Fitting a nanobody to a charged, partly greasy surface on ImmA

A surface that mixes acidic, basic and hydrophobic side chains poses an awkward problem: a binder must cover the greasy parts without burying an unpaired charge or pushing like charges together. The site here was such a surface, on the Paenibacillus zinc-dependent peptidase ImmA (M78 family), and the binder was a 113-residue nanobody. All structures and outcomes below were computed, by modelling each complex and evaluating its interface, and none was measured.

Target sequence: MQTIVDKLIRKYRTFCPFQIAKGLGIKIIFEDLGESTKGIFYTKFRQKYIVINNQLSHEWQRLICAHELGHNILHAGTNRFFIDDHTFLISGKYERQANIFAVMLLTSIGTIEQGESISSYFSRIEVPKEMVIYYKGAFN

Starting nanobody: EVQLVESGGGVVQPGGSLRLSCVASRIPFSRKGMAWYRQTPGNQRDWLATIFSRGGTSYADSVKGRFTVSRDNAKNTVYLQMNSLRPEDTALYYCRDGVLDYWGQGTLVTVSS

Here is the predicted structure of the unmutated complex.
Amino acid sequence: MQTIVDKLIRKYRTFCPFQIAKGLGIKIIFEDLGESTKGIFYTKFRQKYIVINNQLSHEWQRLICAHELGHNILHAGTNRFFIDDHTFLISGKYERQANIFAVMLLTSIGTIEQGESISSYFSRIEVPKEMVIYYKGAFN
Amino acid sequence: EVQLVESGGGVVQPGGSLRLSCVASRIPFSRKGMAWYRQTPGNQRDWLATIFSRGGTSYADSVKGRFTVSRDNAKNTVYLQMNSLRPEDTALYYCRDGVLDYWGQGTLVTVSS
């Protein structure tokens, strides 16, 4: 997974998930999605979309963009099976993989300094603290 | 209409310094991270530095220790202090927020003797 993330950063010369998504031809839309939905990824007529809830903070919007980008990269073929496969509707695995991808992308912009906790690092680079459990040391 | 206006570019000798400015309008500047990029002819724009809304910073290895990003939220401005400039720093420099689909016109920095 880190190799895939590193290739994207090298190709698009940025750590910004919005820039990477746009480089992949994905359209980003901000809309009010209510209080429960943070974002949606979908494809319509060969155009890929990430819709991000405009009620979220900027740091959550960045994370959601990176999360939905993870689905585009890791789960493109699986999303087609999700539509047509009646037995494949129950996987927290795909959401977990997308979260790991998102945290890997966003944390690659820097490194933890001596004496700095993971939580302090996340605060400094404005990744939501709730996502610390997806940091590389937690799921290797 | 969000606008990002870069300024402060110019011609400088190797080893010199410049301070670039980027003024943002019509965005909630204090709540957004801002970044600097540069572009040489025939290449994509390269990320250089980010300053997050709460003041945290990160730098590309090629500029770490020579460039410093800072912000003044009262003026909706982000700065790039460039020290120890080299001929390979010659480029068109852009600022950007993390969400916008637009680039400004950029400001040209030329480092030559």

Numbering runs sequentially along each chain, not by an antibody scheme. In the starting model, the nanobody's framework lay against target Arg13, Thr14 and Phe15. CDR2 covered target Ile109, Ile125 and Glu126, while CDR3 met target Phe18, Gln19, Lys22 and Phe30. Every replacement was made in the nanobody, and each variant was compared with the parent sequence, meaning the best design up to that point.

1. p.Thr57Asp + p.Arg96Tyr. Thr57 in CDR2 only grazed target Arg124, and Arg96 in CDR3 rested on target Gln19, close to the like charge of target Lys22. The variant was a far poorer predicted binder and was dropped. It gave no reliable bound model, so there were no contacts to explain the result or to divide the blame.

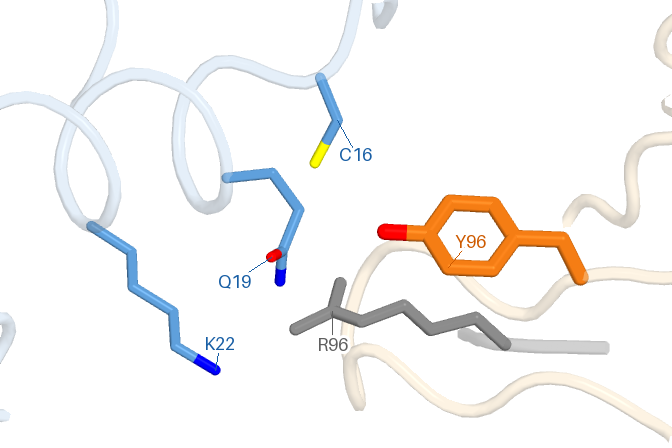
p.Arg96Tyr near target Cys16, Gln19 and Lys22, with the old side chain in gray, the new one in orange and target residues in blue. Throughout, dashed lines are the polar contacts of just the one model drawn; the description keeps to bonds found in a majority of the models.

2. p.Gly56Ser + p.Ser58Phe. In CDR2, Gly56 brushed target Arg124, while Ser58 lay against target Ile109 and hydrogen-bonded to its backbone. The predicted effect was positive, and this became the parent sequence. Ser56 now leaned on target Arg124 and hydrogen-bonded to its backbone. Phe58 gave up the serine's bond but spread over target Ile109, Gly110 and Ile125. An aromatic ring plausibly suited that hydrophobic patch, although either replacement could have supplied the gain.

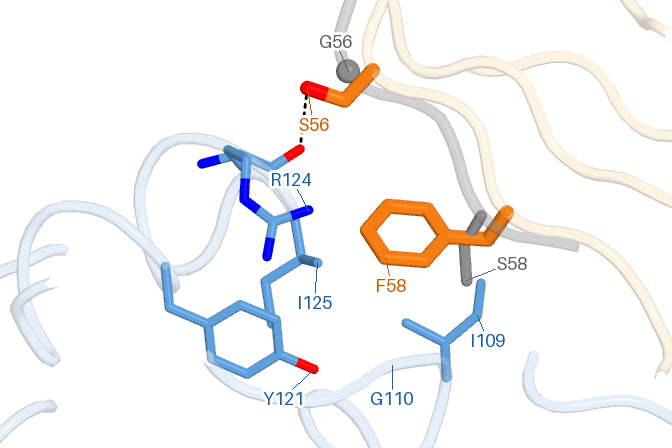
p.Ser58Phe and p.Gly56Ser with target Ile109, Gly110, Tyr121, Arg124 and Ile125.

3. p.Gly98Asp. Gly98 in CDR3 had only marginal contact with target Cys16 and Phe18. The variant was a better predicted binder and was carried forward. Asp98 sat against target Phe18, hydrogen-bonded to target His58 and formed a salt bridge with target Arg62. The likely reason was that a short carboxylate reached polar partners that glycine had left unused.

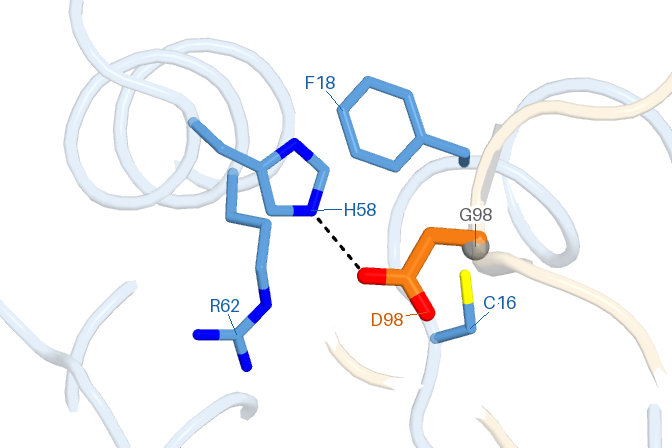
p.Gly98Asp with target Cys16, Phe18, His58 and Arg62.

4. p.Phe52Trp + p.Leu100Phe. Phe52 in CDR2 was seated on target Ile109, Ile125 and Glu126, and Leu100 in CDR3 made a backbone hydrogen bond to target Lys22. This pair was far inferior by the score, so the parent sequence stayed. The complex could not be modelled with confidence. Both replacements added bulk, which made crowding a possible cause, but the pair could not show where.

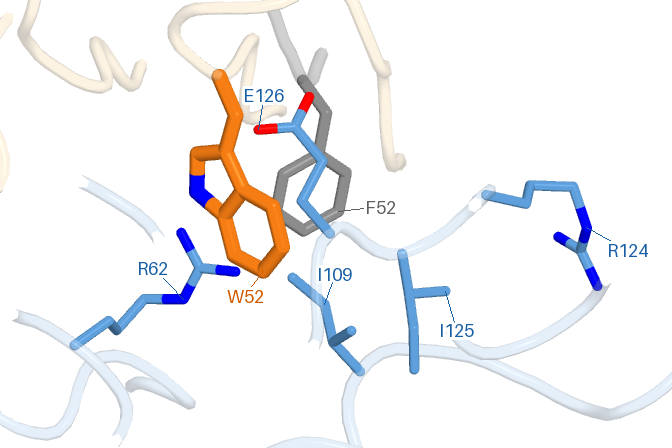
p.Phe52Trp with target Arg62, Ile109, Arg124, Ile125 and Glu126.

5. p.Asp98Arg. This reversed the charge of the residue that touched target Phe18, His58 and Arg62. The change was expected to hurt badly and was discarded. Arg98 found a salt bridge with target Glu126, but it pressed against the positive target Arg62 and lost the bond to His58. The binder's Tyr37 and Arg54 also lost some packing. Repulsion and the lost aspartate contacts probably outweighed the new ion pair.

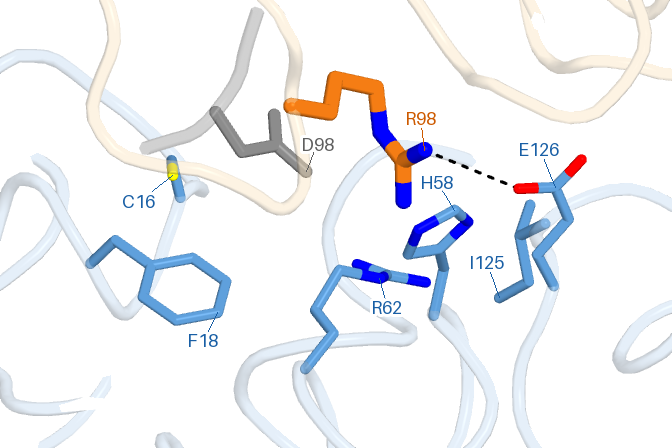
p.Asp98Arg with target Phe18, His58, Arg62 and Glu126.

6. p.Phe52Leu + p.Val99Asp. Phe52 covered target Ile109, Ile125 and Glu126. Val99 in CDR3 nestled against target Phe18 and Phe30, with its backbone bonded to target Lys22. The result was a poorer predicted binder, which was not kept. Leu52 no longer reached Ile109, and Asp99 merely skimmed the two target rings. A smaller hydrophobe and a charge beside aromatic residues could each have cost packing.

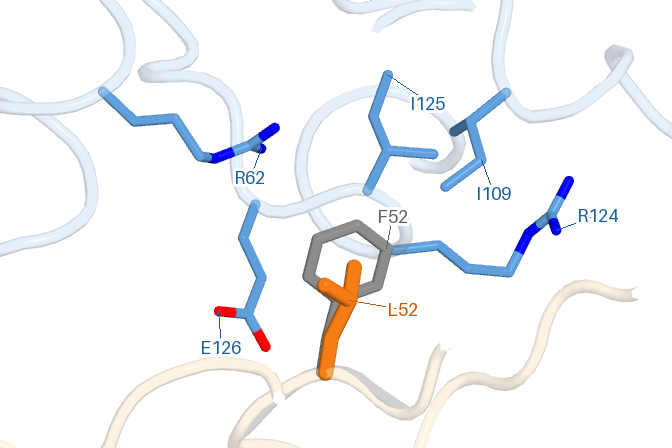
p.Phe52Leu with target Arg62, Ile109, Arg124, Ile125 and Glu126.

7. p.Phe52Trp + p.Asp98Arg. These replaced the ring lying on target Ile109, Ile125 and Glu126, and the carboxylate paired with target His58 and Arg62. The predicted effect was strongly negative, and the parent sequence was retained. No dependable binding mode emerged. Arg98 alone had still allowed one in variant 5, which suggested that Trp52 added trouble of its own.

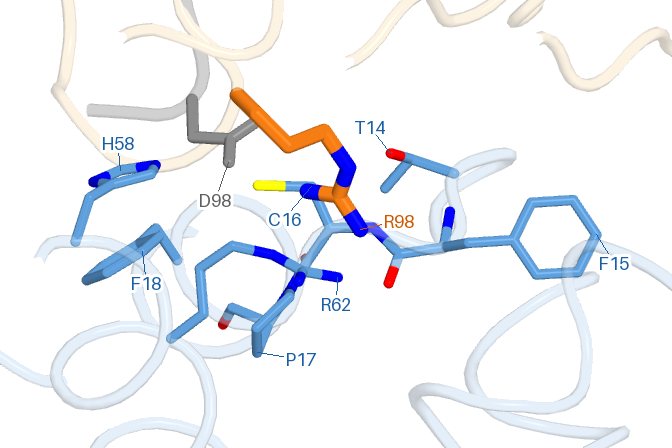
p.Asp98Arg, with the variant laid onto the earlier design's pose, near target Cys16, Phe18, His58 and Arg62.

8. p.Phe52Lys. Here a flexible cation replaced the ring that rested on target Ile109, Ile125 and Glu126. By the score it was far inferior, and it was rejected. The nanobody could no longer be placed reliably on the target. Although target Glu126 offered a possible partner, lysine presumably could not stand in for a flat, nonpolar face over two isoleucines.

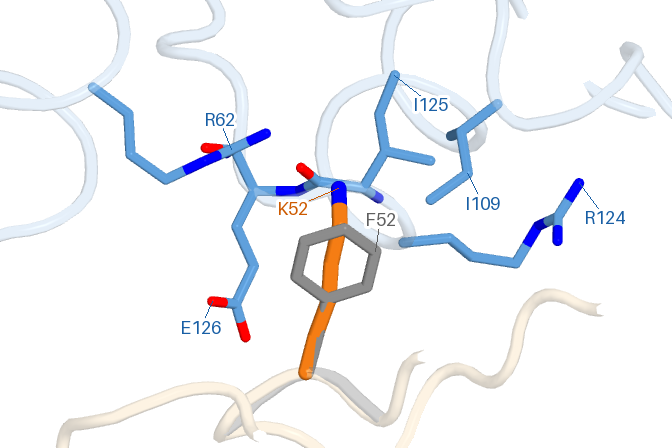
p.Phe52Lys, with the variant laid onto the earlier design's pose, near target Arg62, Ile109, Ile125 and Glu126.

9. p.Ser56Ile. Ser56 touched target Arg124 and hydrogen-bonded to its backbone. This variant was a much poorer predicted binder and went no further. Ile56 still touched Arg124 but could not make the hydrogen bond, and the binder's Arg54 lost its salt bridge to target Glu59 and its packing on target Glu126. Glycine had also lacked the hydroxyl, yet had left those Arg54 contacts intact, so the branched side chain may have displaced the loop.

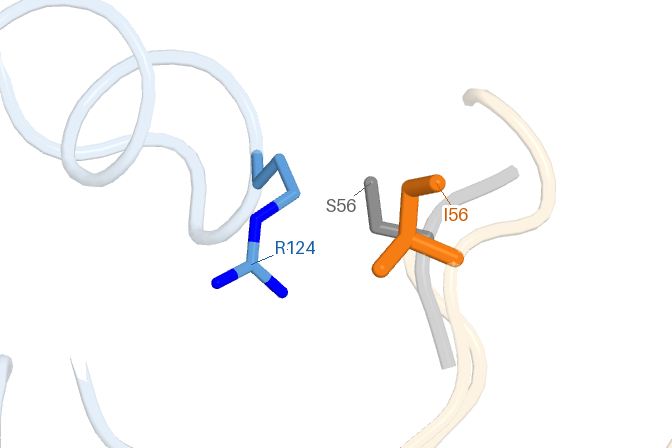
p.Ser56Ile beside target Arg124.

10. p.Gly33Asn + p.Asp97Glu. Neither Gly33 in CDR1 nor Asp97 in CDR3 had a consistent contact with the target. Together the replacements were expected to help, and the variant became the parent sequence. Asn33 only approached target His58, Arg62 and Glu126, and Glu97 brushed target Gln19 and His58. The binder's Phe52 gained packing on target Arg62, while Asp98 lost its salt bridge to that residue. The loops may have settled differently, but the contacts did not clearly explain the gain.

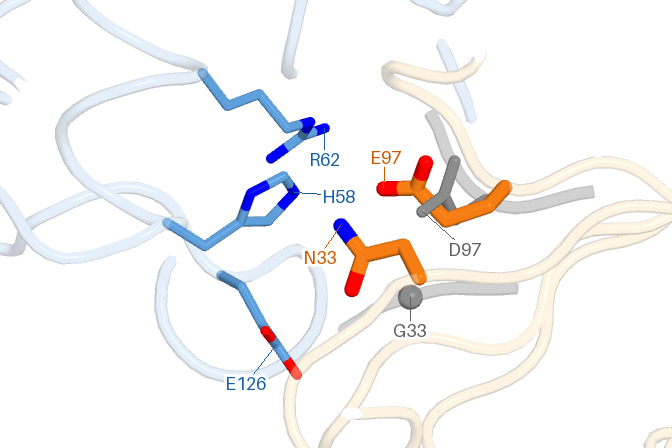
p.Gly33Asn and p.Asp97Glu with target His58, Arg62 and Glu126.

11. p.Phe52Trp. Phe52 by now sat among target Arg62, Ile109, Ile125 and Glu126. The predicted effect of this single replacement was severely negative, so Phe52 stayed. As with the earlier Trp52 variants, no trustworthy complex was obtained, and this time there was no second replacement to share the blame. The indole was probably too large for the space.

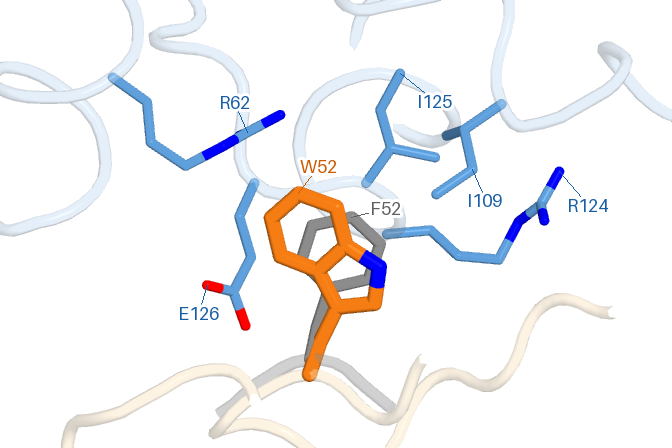
p.Phe52Trp with target Arg62, Ile109, Arg124, Ile125 and Glu126.

12. p.Arg54His + p.Ser56Tyr. Arg54 in CDR2 formed salt bridges with target Glu59 and Glu126, hydrogen-bonded to the backbone of target Ser123, and bonded to Glu126 through its own backbone. Ser56 held the backbone of target Arg124. The variant was far inferior by the score and was set aside. His54 and Tyr56 kept only packing, on Glu126 and Arg124 respectively. The binder's Asn33 gained a hydrogen bond to Glu126, but Phe52 and Phe58 each lost a contact. The dismantled polar network was the likely cause, since histidine is shorter than arginine and mostly neutral, though Tyr56 may have contributed.

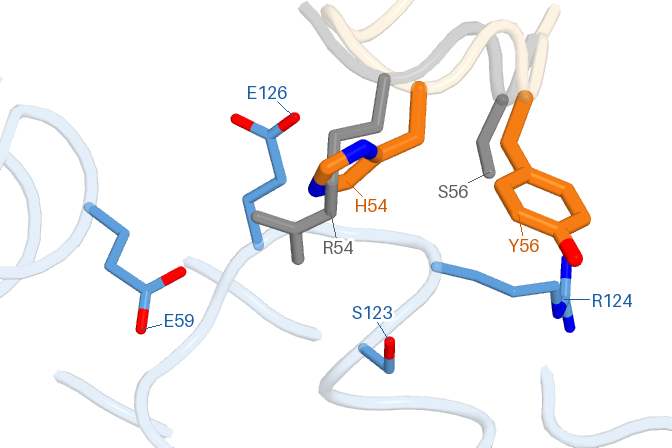
p.Arg54His and p.Ser56Tyr with target Glu59, Ser123, Arg124 and Glu126.

13. p.Arg96Tyr + p.Val99Leu. Arg96 lay on target Gln19 and now hydrogen-bonded to it, still close to target Lys22. Val99 contacted target Phe18, Phe30 and Lys22. The pair was expected to hurt and was not adopted. Tyr96 rested on target Cys16 and Gln19, and Leu99 kept both rings while adding target His58. Other binder residues gained contacts too, but the Arg96 hydrogen bond disappeared, as did the backbone bonds from positions 99 and 100 to Lys22. Extra packing and the removal of a like charge apparently did not repay those losses.

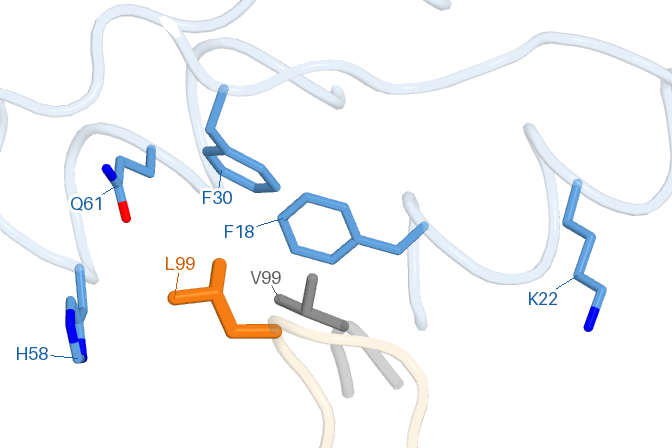
p.Val99Leu with target Phe18, Lys22, Phe30, His58 and Gln61.

14. p.Arg96Lys + p.Asp98Tyr. Arg96 was bonded to target Gln19. Asp98 sat against target Cys16, Phe18 and His58, hydrogen-bonding to His58 and, through its backbone, to Gln19. This was a far poorer predicted binder, leaving the parent sequence unchanged. Lys96 scarcely reached Gln19, and Tyr98 kept only Cys16. Keeping the positive charge at position 96 had not preserved its contacts, and the bulky ring at 98 probably fitted badly, but their shares could not be separated.

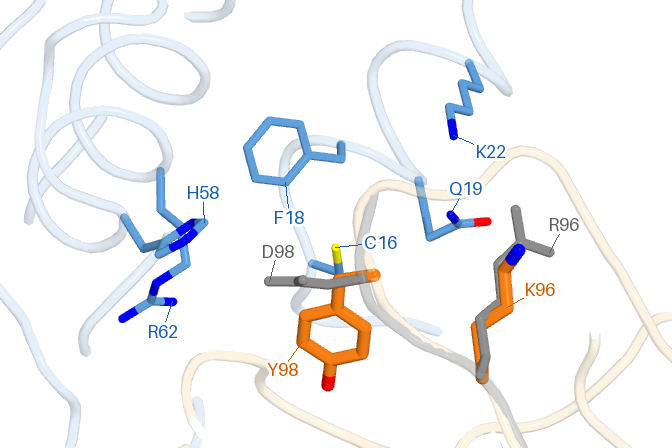
p.Asp98Tyr and p.Arg96Lys with target Cys16, Phe18, Gln19, Lys22, His58 and Arg62.

15. p.Val99Gln. Val99 lay against target Phe18 and Phe30, with its backbone bonded to target Lys22. The predicted effect was roughly neutral, and valine was retained. Gln99 kept both rings and added hydrogen bonds to target His58 and Gln61. However, it lost the Lys22 bond, and the binder's Asp98 slipped off target Cys16. Gains and losses seemed to cancel, suggesting that this position could accept an uncharged polar group.

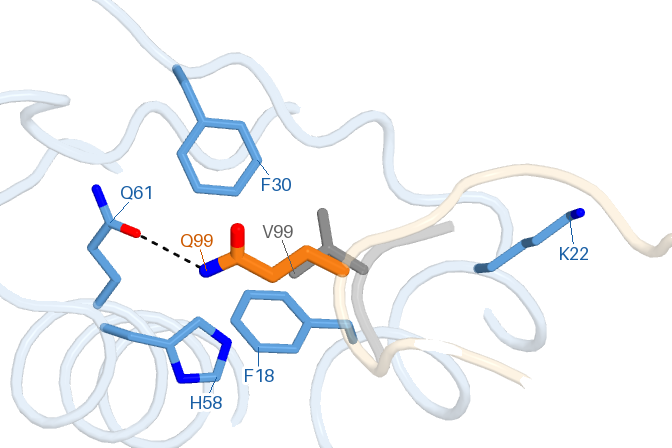
p.Val99Gln with target Phe18, Lys22, Phe30, His58 and Gln61.

16. p.Ser56Gly + p.Phe58Leu. Ser56 was bonded to the backbone of target Arg124, and Phe58 by now covered target Ile109, Gly110, Tyr121, Arg124 and Ile125. The variant was inferior by the score and was dropped. Gly56 hardly touched Arg124, and Leu58 reached only target Phe15 and Ile125. The binder's Thr50 and Phe52 also came away from target Ile109. CDR2 appeared to have loosened, although the two replacements again changed together.

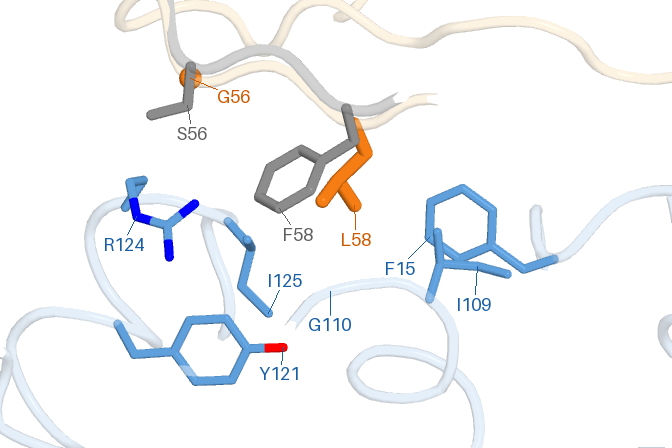
p.Phe58Leu and p.Ser56Gly with target Phe15, Ile109, Gly110, Tyr121, Arg124 and Ile125.

The best design overall was variant 10, carrying p.Gly33Asn + p.Gly56Ser + p.Ser58Phe + p.Asp97Glu + p.Gly98Asp. It was a far better predicted binder than the starting nanobody, and its interface was modelled with confidence.

Final nanobody: EVQLVESGGGVVQPGGSLRLSCVASRIPFSRKNMAWYRQTPGNQRDWLATIFSRGSTFYADSVKGRFTVSRDNAKNTVYLQMNSLRPEDTALYYCREDVLDYWGQGTLVTVSS

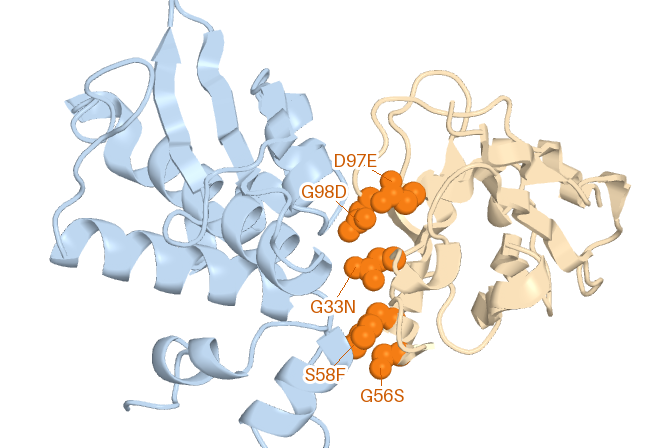
The whole final complex, with the target in pale blue, the nanobody in pale orange and the side chains that differ from the start as orange spheres.

In CDR2, the predictions favored phenylalanine at binder positions 52 and 58, covering the patch around target Ile109 and Ile125. They also favored Arg54 between target Glu59 and Glu126, and a small hydrogen-bonding serine at 56 against the backbone of target Arg124. The evidence for positions 54 and 58 came only from paired replacements.

In CDR3, they favored a short acidic residue at 98 beside target His58, even after its salt bridge to Arg62 had gone. Position 99 took valine or glutamine against target Phe18 and Phe30, and no variant replacing Arg96, the partner of target Gln19, was an improvement. Asn33 and Glu97 were favored as a pair, for unclear reasons. Other contacts were never varied, including those of framework Tyr37, Asp46 and Trp47 with target Arg13 to Phe15, and the salt bridge from Asp101 to target Lys22.

The predictions argued most clearly against tryptophan or lysine at 52, isoleucine at 56 and arginine at 98. More tentatively, they disfavored a charge at 99 and trading away the CDR3 hydrogen bonds to target Gln19 and Lys22 for packing alone.